The target is the molybdopterin synthase catalytic subunit from Mucoromycota: MEIEPKKDFVKLTTDVLVLQEVVDLVKDNGAGAITTFSGTTRDSFQDKTVVKLDYESYIPMTEKVLLTSISETRSKWNLIKVAVYHRLGTVPVGENSVIIAISSVHRKESLNAVEWLINQLKENAPIWKKEIYSDGSEWKENKENKH

The starting binder is a 126-residue nanobody: DVQLVESGGGLVQAGGSLRVSCAASGRTSSIRISGWFRQAPGKEREFVAAIILKLGLTYYADSVKGRFTISRDSAKNTVYLQMNSLKPEDTAVYYCAALANANGEAGDFFGSWPYWGQGTQVTVSS

Predicted structure:
């Protein structure tokens, strides 16, 4: 029986994201570096207190987009393992909405790859959010960012 | 900024076909995902189809899969929804939507469905 080792890991989940779990996926004895990115919910936007972010997604399409983006990232840098976990549903202030982890032989590759991959997910993943404020109001990014 | 204008709605008999269009203007380079939603009287707005512009990937609601096709003419900044084998339950106002990257703030990751057209009525008679 022939087993191919898994090198790319994607997950969309309503569960709380655990950084060490994602890091463990990309550990490899040949890696000299692991670079991570953690997207977190912060507690303020202008004069309002952010209470939570609600994330929605069309999961089968988003998984396909994540895998395609990882493949494109690998075309640019030599990487060992790549993991992208994104949380759906309510993400309270201070919790992670997304964790990326990438291992590479040398640090430059994973550093560059993490930055590029998060930007590609921002552009292409059909995941959207709204901010819920302490007064019950919500903000949609484009309407409230434009003045 | 980004403006979306639908056209091509109308009355059609069951089993027929219709194509609706969504022309985008303004900062069209910021649009990353375009889609169609519909709302029948007394119902919530529902997703119909989306296209990821950079990747060309498409996704459809189960209720329209195999009958509807989303496509894009990038030279005209226009997205189309070709609707075939129409049924009376497809009767709705069809809204074009665009998901654009805005500058990040609370994590700086993902856009939202911030832009909507005015809608175009599609009526399918039995």
């Amino acid at each position: 029986m022939e087993i191919e080792p898994k090198k790319d890991f994607v997950k969309l989940t309503t569960d709380v994201l655990v950084l060490q779990e994602v890091v463990d996926l990309v550990k490899d004895n040949g890696a000299g570096a692991i670079t991570t990115f953690s997207g977190t919910t912060r507690d303020s936007f202008q004069d309002k207190t952010v209470v939570k972010l609600d994330y929605e997604s069309y999961i089968p399409m988003t998984e396909k987009v994540l895998l395609t983006s990882i493949s494109e990232t690998r075309s640019k840098w030599n990487l060992i393992k790549v993991a992208v976990y994104h949380r759906l549903g309510t993400v309270p202030v201070g919790e992670n909405s997304v964790i990326i982890a990438i291992s590479s032989v040398h640090r430059k590759e994973s550093l560059n790859a993490v930055e590029w991959l998060i930007n590609q997910l921002k552009e292409n993943a059909p995941i959207w959010k709204k901010e819920i404020y302490s007064d019950g109001s919500e903000w949609k990014e484009n309407k409230e960012n434009k003045h | 900024d980004v403006q979306l204008v639908e056209s091509g709605g109308g009355l059609v008999q069951a089993g027929g076909s219709l194509r609706v269009s969504c022309a985008a203007s303004g900062r069209t380079s910021s649009i990353r995902i375009s889609g169609w939603f519909r709302q029948a009287p007394g119902k919530e707005r529902e997703f119909v189809a989306a296209i990821i512009l950079k990747l060309g990937l498409t996704y459809y609601a189960d209720s329209v899969k195999g009958r509807f096709t989303i496509s894009r003419d990038s030279a005209k900044n226009t997205v189309y929804l070709q609707m075939n084998s129409l049924k009376p339950e497809d009767t709705a106002v069809y809204y074009c939507a665009a998901l654009a990257n805005a500058n990040g703030e609370a994590g700086d990751f993902f856009g939202s469905w911030p832009y909507w057209g005015q809608g175009t009525q599609v009526t399918v008679s039995s």

The target site spans helical residues such as Met61, Val65, Lys122 and Glu123, and strand residues Tyr55, His86 and Ile127 to Lys129. Numbering runs sequentially along each chain, without an antibody scheme. All structures and changes in binding are computed, and none is confirmed by experiment. Each mutant is compared with its parent, the best design so far.

Would you estimate that Y59K+G111A improves, impairs or maintains binding? It likely impairs it. CDR2 trades an aromatic ring for a positive charge, and a CDR3 glycine gains a methyl group. Neither parent nor mutant can be placed reliably on the target, so contacts offer no explanation.

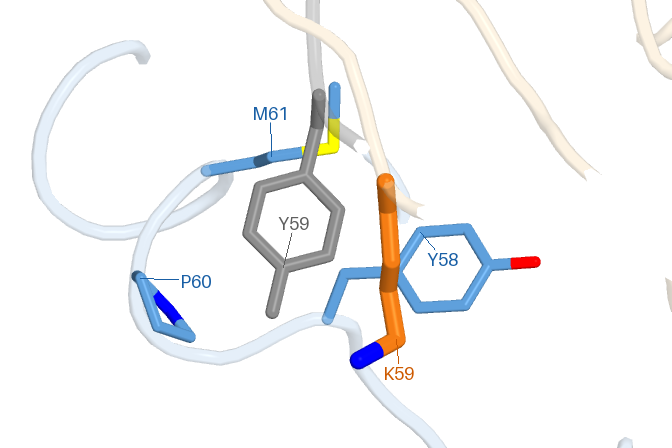
Y59K near target Tyr58, Pro60 and Met61, with the old side chain gray, the new one orange and target residues blue. Each close-up shows one of several predicted models, with close polar atoms joined by dashes; the text goes by what most predictions agree on, which may be fewer bonds.

Does R27H+P114T sacrifice binding strength? No, predicted strength is roughly preserved, and the parent stays. Replacing a charged CDR1 arginine and a rigid CDR3 proline leaves the binding position unresolved.

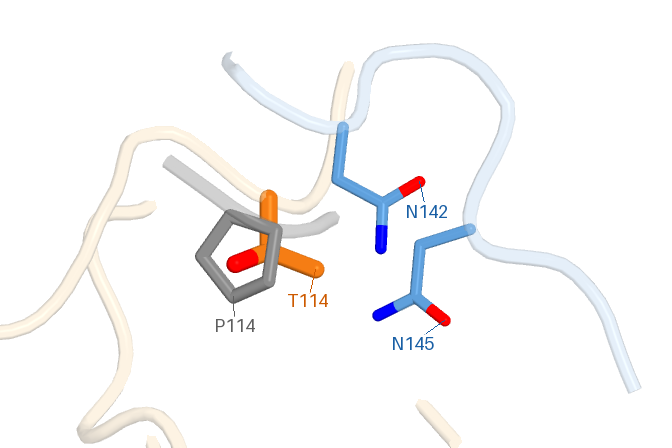
P114T near target Asn142 and Asn145.

If the budget covers only improved binders, does E105M+G107S qualify? It doesn't; predicted binding is flat. In the mutant's CDR3, Met105 finds no lasting partner and Ser107 only grazes target Trp128.

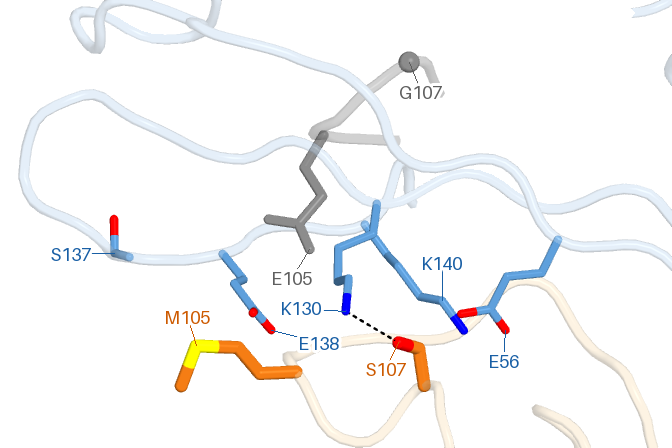
E105M+G107S near target Glu56, Lys130 and Glu138, with the parent overlaid on the mutant's pose.

If we make R32K+S112R, do we lose affinity? No, modelled affinity is about the same, and the parent stays. CDR1 keeps a positive charge and CDR3 gains one, but neither residue has dependable contacts to interpret.

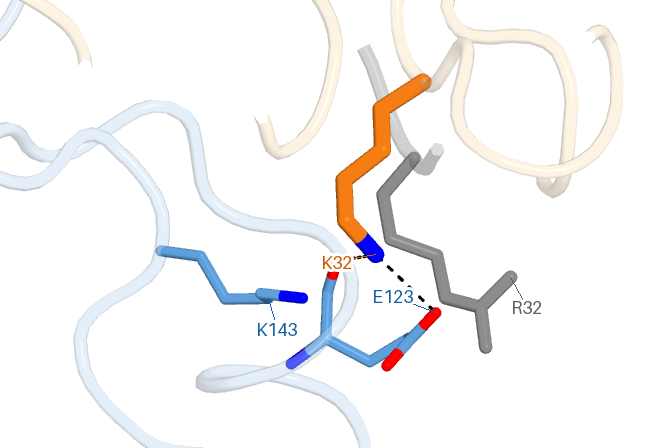
R32K near target Glu123 and Lys143.

Is Y59K+Y115T likely to improve, impair or maintain binding? It is predicted to impair it. CDR2 and CDR3 each lose a tyrosine, and the pose remains uncertain. Both mutants containing Y59K fare worse, which suggests that ring is useful, although the substitution is never tested alone.

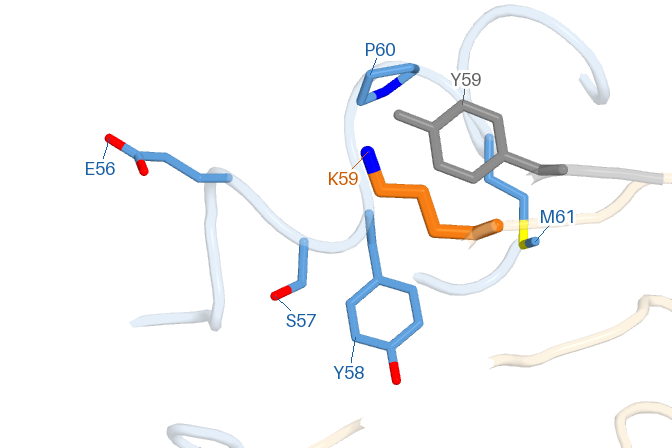
Y59K near target Glu56, Ser57, Tyr58, Pro60 and Met61.

Does L57F+L99R give up binding strength? Yes, predicted strength drops. A CDR2 leucine becomes bulkier and a CDR3 leucine becomes charged. Without a trustworthy pose, the cause remains open.

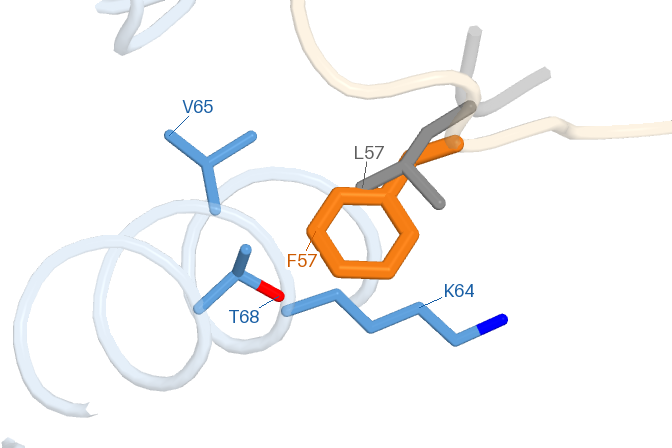
L57F near target Lys64, Val65 and Thr68.

With funds only for improvements, does G107P+F109Y qualify? It qualifies; predicted binding goes up, and this mutant becomes the parent. The binder now adopts a defined pose. In CDR3, Pro107 rests against target Glu123, while Tyr109 nestles among target Tyr55, His86, Leu121, Lys122 and Ile127 and hydrogen-bonds to His86. Proline may stiffen the loop, and tyrosine plausibly suits a largely nonpolar pocket containing a polar partner, but their contributions cannot be separated.

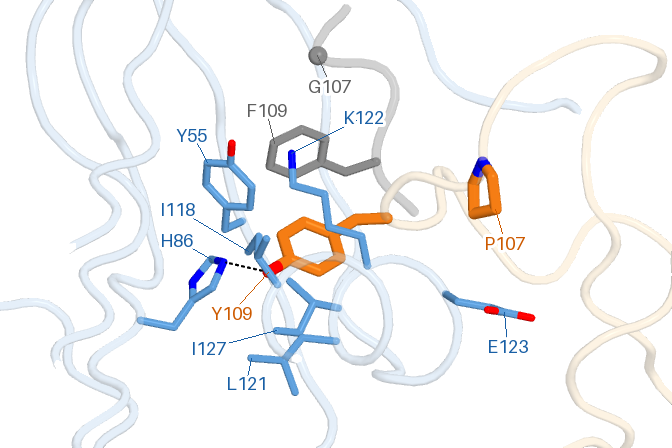
G107P+F109Y near target Tyr55, His86, Glu123 and Ile127, with the parent overlaid on the mutant's pose.

Do we lose affinity with R32Y+G111A? Yes, computed affinity falls. In the parent, CDR1 Arg32 lies against target Glu123 and hydrogen-bonds to the backbone of Lys122 and Glu123, while CDR3 Gly111 brushes target Trp128, Lys129 and Trp139. The mutant no longer settles into a reliable pose. Losing a positive charge beside the glutamate may matter, though G111A has also accompanied an earlier decline.

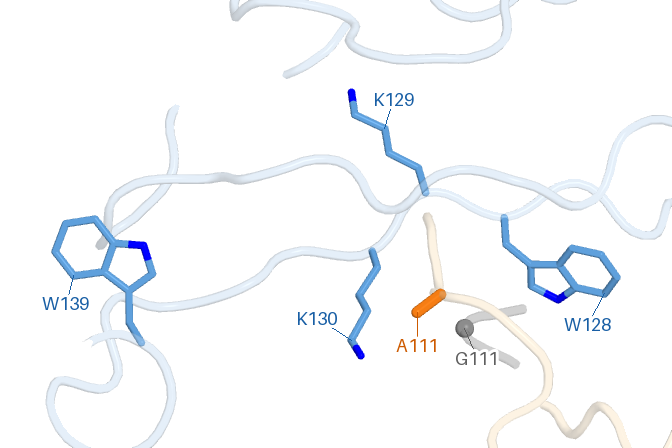
G111A near target Trp128, Lys129, Lys130 and Trp139.

Should K54Q+G111S improve, impair or maintain binding? It likely improves it, and both substitutions carry forward. In CDR2, Lys54's salt bridge to target Glu123 gives way to hydrogen bonds from Gln54 to target Gln120 and Asn124. Ser111 makes fuller contact with target Trp139 than glycine does. Elsewhere, binder Arg32 gains a salt bridge to Glu123, and binder Leu55 meets target Val65 and Thr68. A neutral amide may suit the neighboring target amides while leaving the glutamate to arginine, though the serine could contribute too.

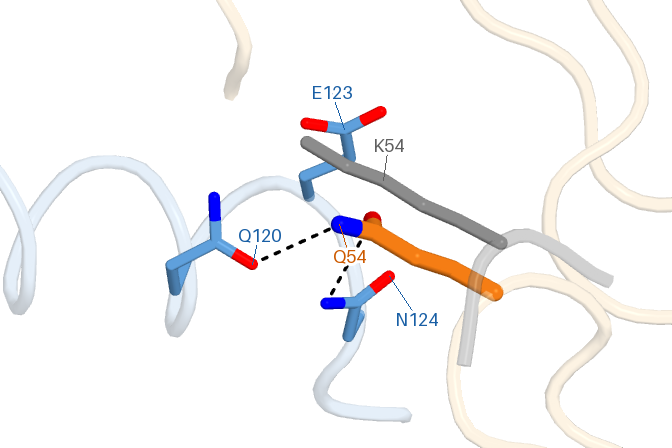
K54Q near target Gln120, Glu123 and Asn124.

Does F110E+S112L cost binding strength? Yes, modelled strength is lost. In the parent's CDR3, Phe110 leans on target Trp128 and pairs its backbone with those of target Ile127 and Lys129. Glu110 keeps a backbone bond to Lys129, hydrogen-bonds to target Tyr55 and Ser97, and forms a salt bridge with target Lys122. Leu112 loses serine's light touch on Trp128. The pose shifts, breaking binder Gln54's bond to target Asn124 and binder Leu55's contacts with target Val65 and Thr68. The new polar bonds apparently cannot repay these losses.

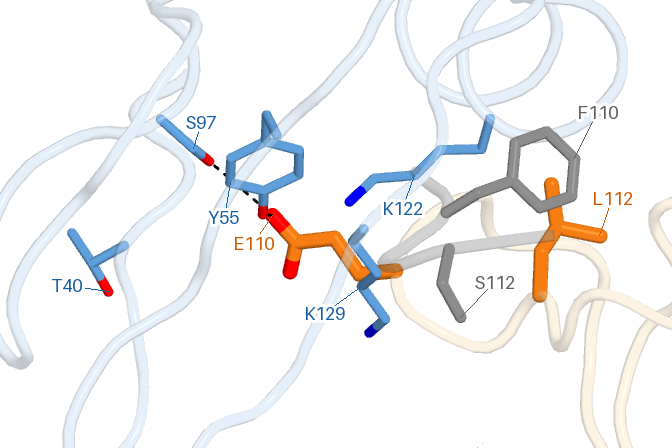
F110E+S112L near target Tyr55, Ser97, Lys122 and Lys129, with the parent overlaid on the mutant's pose.

If we can afford only stronger binders, does S112D+P114K make the cut? It does; predicted binding rises, making it the parent. In CDR3, Asp112 exchanges serine's glancing contact with target Trp128 for a hydrogen bond to target Asn142. Position 114 has no stable partner before or after. Framework Phe37 and Phe47 now reach target Glu144 and His147, respectively, although binder Asp108 loses its salt bridge to target Lys122. Broader contact with the target's C-terminal end may explain the gain.

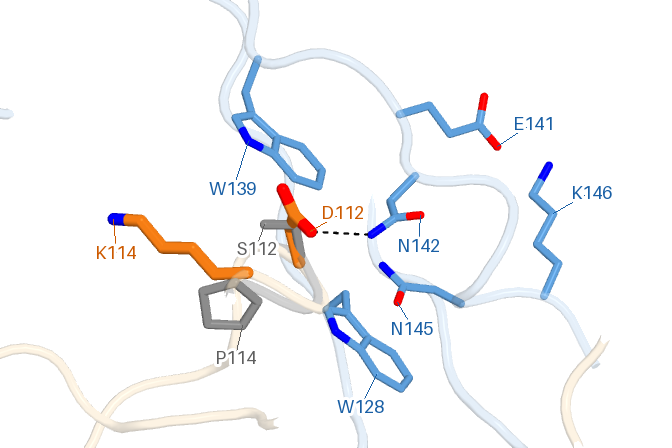
S112D+P114K near target Trp128, Trp139, Asn142 and Asn145.

If we make R32H+F110G, does affinity suffer? Yes, predicted affinity falls sharply. Binder His32 still touches target Glu123 but lacks arginine's salt bridge. Binder Gly110 keeps the backbone bond to target Lys129 but loses both the bond to Ile127 and the contact with Trp128. Binder Phe37 and Phe47 lose their new contacts, and binder Tyr109 leaves Lys129, although Asp108 regains its bridge. Glycine's flexibility and missing ring may loosen the backbone pairing, but either substitution could be costly.

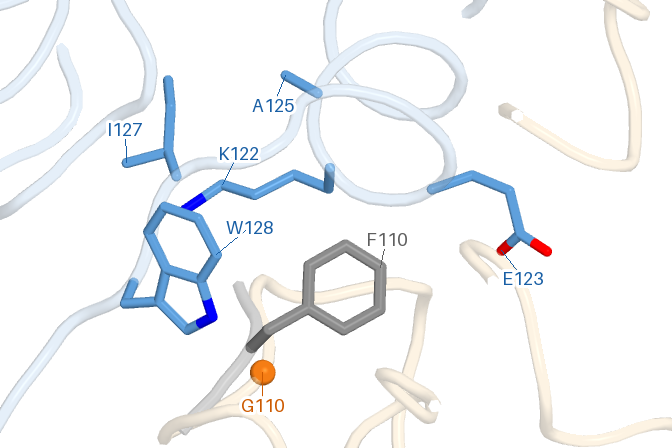
F110G near target Lys122, Glu123, Ala125, Ile127 and Trp128.

What is your estimate for I52L+Y109M: improved, impaired or maintained binding? It is likely to be severely impaired. In the parent, CDR2 Ile52 sits against target Met61, Val65 and Asn124, and Tyr109 fills the pocket at target His86. The mutant cannot be positioned with confidence. Methionine lacks tyrosine's ring and hydroxyl, and leucine branches differently from isoleucine, so hydrophobicity alone seems insufficient at one or both positions.

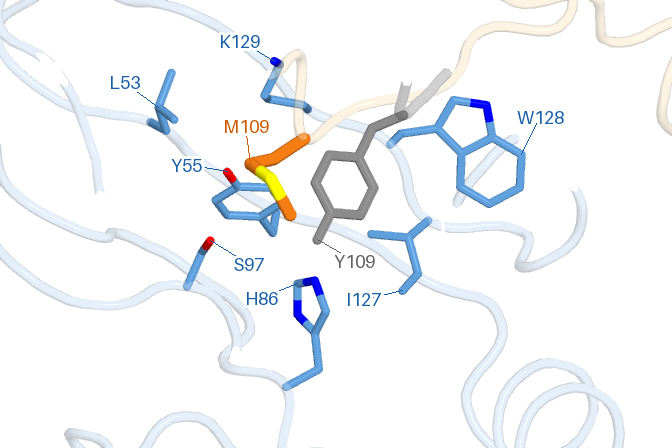
Y109M near target Tyr55, His86 and Ile127, with the mutant overlaid on the parent's pose.

Does S34M+A106P sacrifice binding strength? No, predicted strength improves, and both substitutions are kept. Neither CDR1 position 34 nor CDR3 position 106 touches the target consistently, before or after. Binder Asp108 recovers its salt bridge to target Lys122, while binder Gln54 and Pro107 lose packing against target Asn124 and Lys122, respectively. These contacts do not clearly explain the gain; better internal packing or a stiffer loop might.

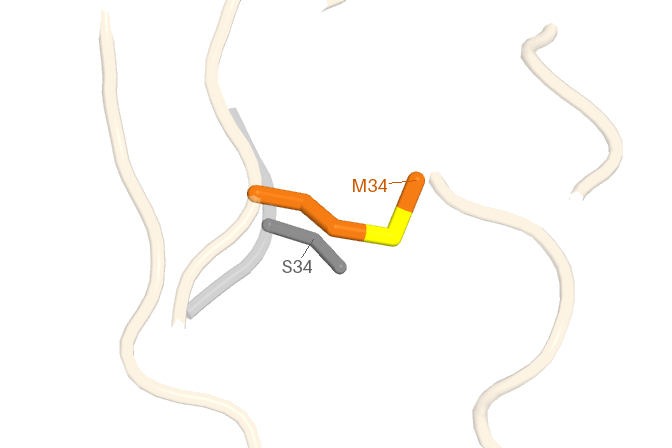
S34M, with no target residue close enough to be drawn.

On a budget reserved for improvements, does D108G+F110V qualify? It doesn't; computed binding goes down steeply. In CDR3, Gly108 forfeits aspartate's salt bridges to target Lys122 and Lys129. Val110 merely skims target Ile127, without phenylalanine's backbone pairing or Trp128 contact. The binder shifts, separating its Tyr59 from target Tyr58 and its Pro107 from target Glu123. Removing charge pairing and aromatic packing together probably unseats the loop.

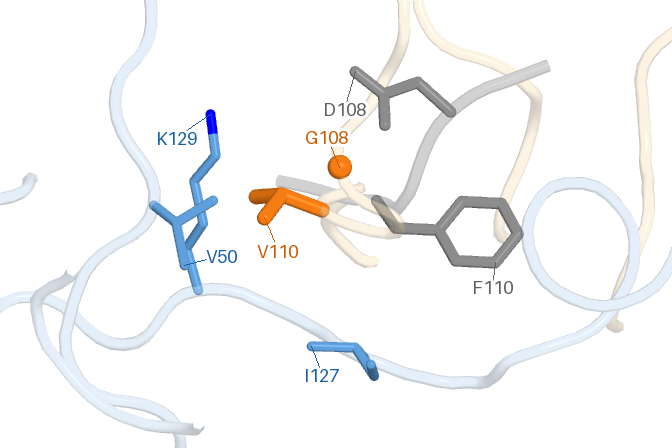
D108G+F110V near target Val50, Ile127 and Lys129, with the parent overlaid on the mutant's pose.

If we make L99I+A100V, do we lose affinity? Yes, expected affinity falls a long way. In CDR3, Ile99 loses leucine's contact with target Trp128, and position 100 has no steady partner in either form. As the pose moves, binder Trp113 also leaves Trp128, and binder Phe110 loses its backbone bond to target Lys129 while gaining contact with target Ala125 and Pro126. Two adjacent beta-branched residues may distort the base of the loop.

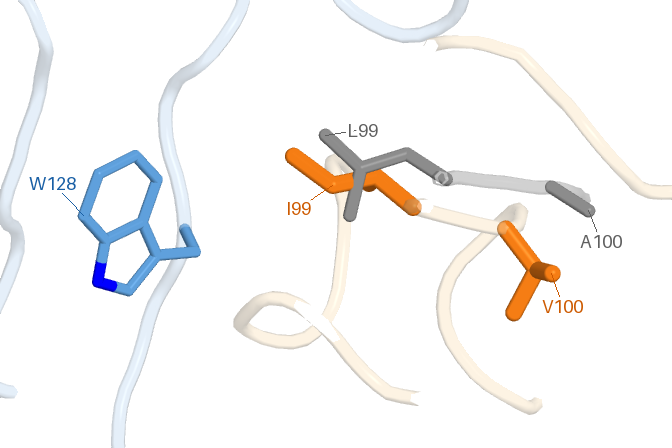
L99I+A100V near target Trp128.

The best design combines S34M+K54Q+A106P+G107P+F109Y+G111S+S112D+P114K: DVQLVESGGGLVQAGGSLRVSCAASGRTSSIRIMGWFRQAPGKEREFVAAIILQLGLTYYADSVKGRFTISRDSAKNTVYLQMNSLKPEDTAVYYCAALANANGEPPDYFSDWKYWGQGTQVTVSS

It is predicted to bind far better than the starting nanobody, with moderate confidence in the modelled interface.

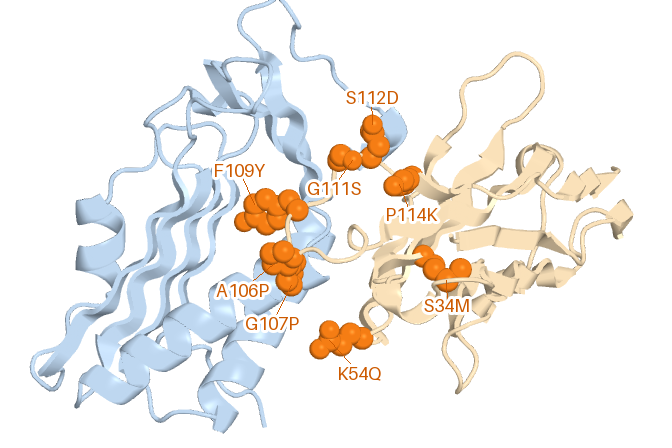
The final complex, with the target pale blue, the binder pale orange and side chains that differ from the start as orange spheres.

For this target, the predictions favor a CDR3 that presents an acidic Asp108 to target Lys122 and Lys129, a hydrogen-bonding Tyr109 to the His86 pocket, and an aromatic Phe110 paired along the target strand. Binder Leu99, Phe110 and Trp113 supply nonpolar packing around target Trp128. The models also favor prolines at binder positions 106 and 107, a small polar Ser111, and Asp112 facing target Asn142. Met34 and Lys114 accompany gains without steady target contacts.

Beyond CDR3, the favored binder offers a positive Arg32 to target Glu123 and a neutral amide at position 54. Its Ile52, Leu55, Leu57 and Tyr59 cover the surface around target Met61 and Val65, while its framework meets target Lys143, Glu144 and His147. Because every substitution comes paired with another, these individual preferences are inferences. The predictions argue against stripping the rings from binder positions 59, 109 or 110, removing the charges at 32 or 108, and introducing beta branching at 99 and 100 together.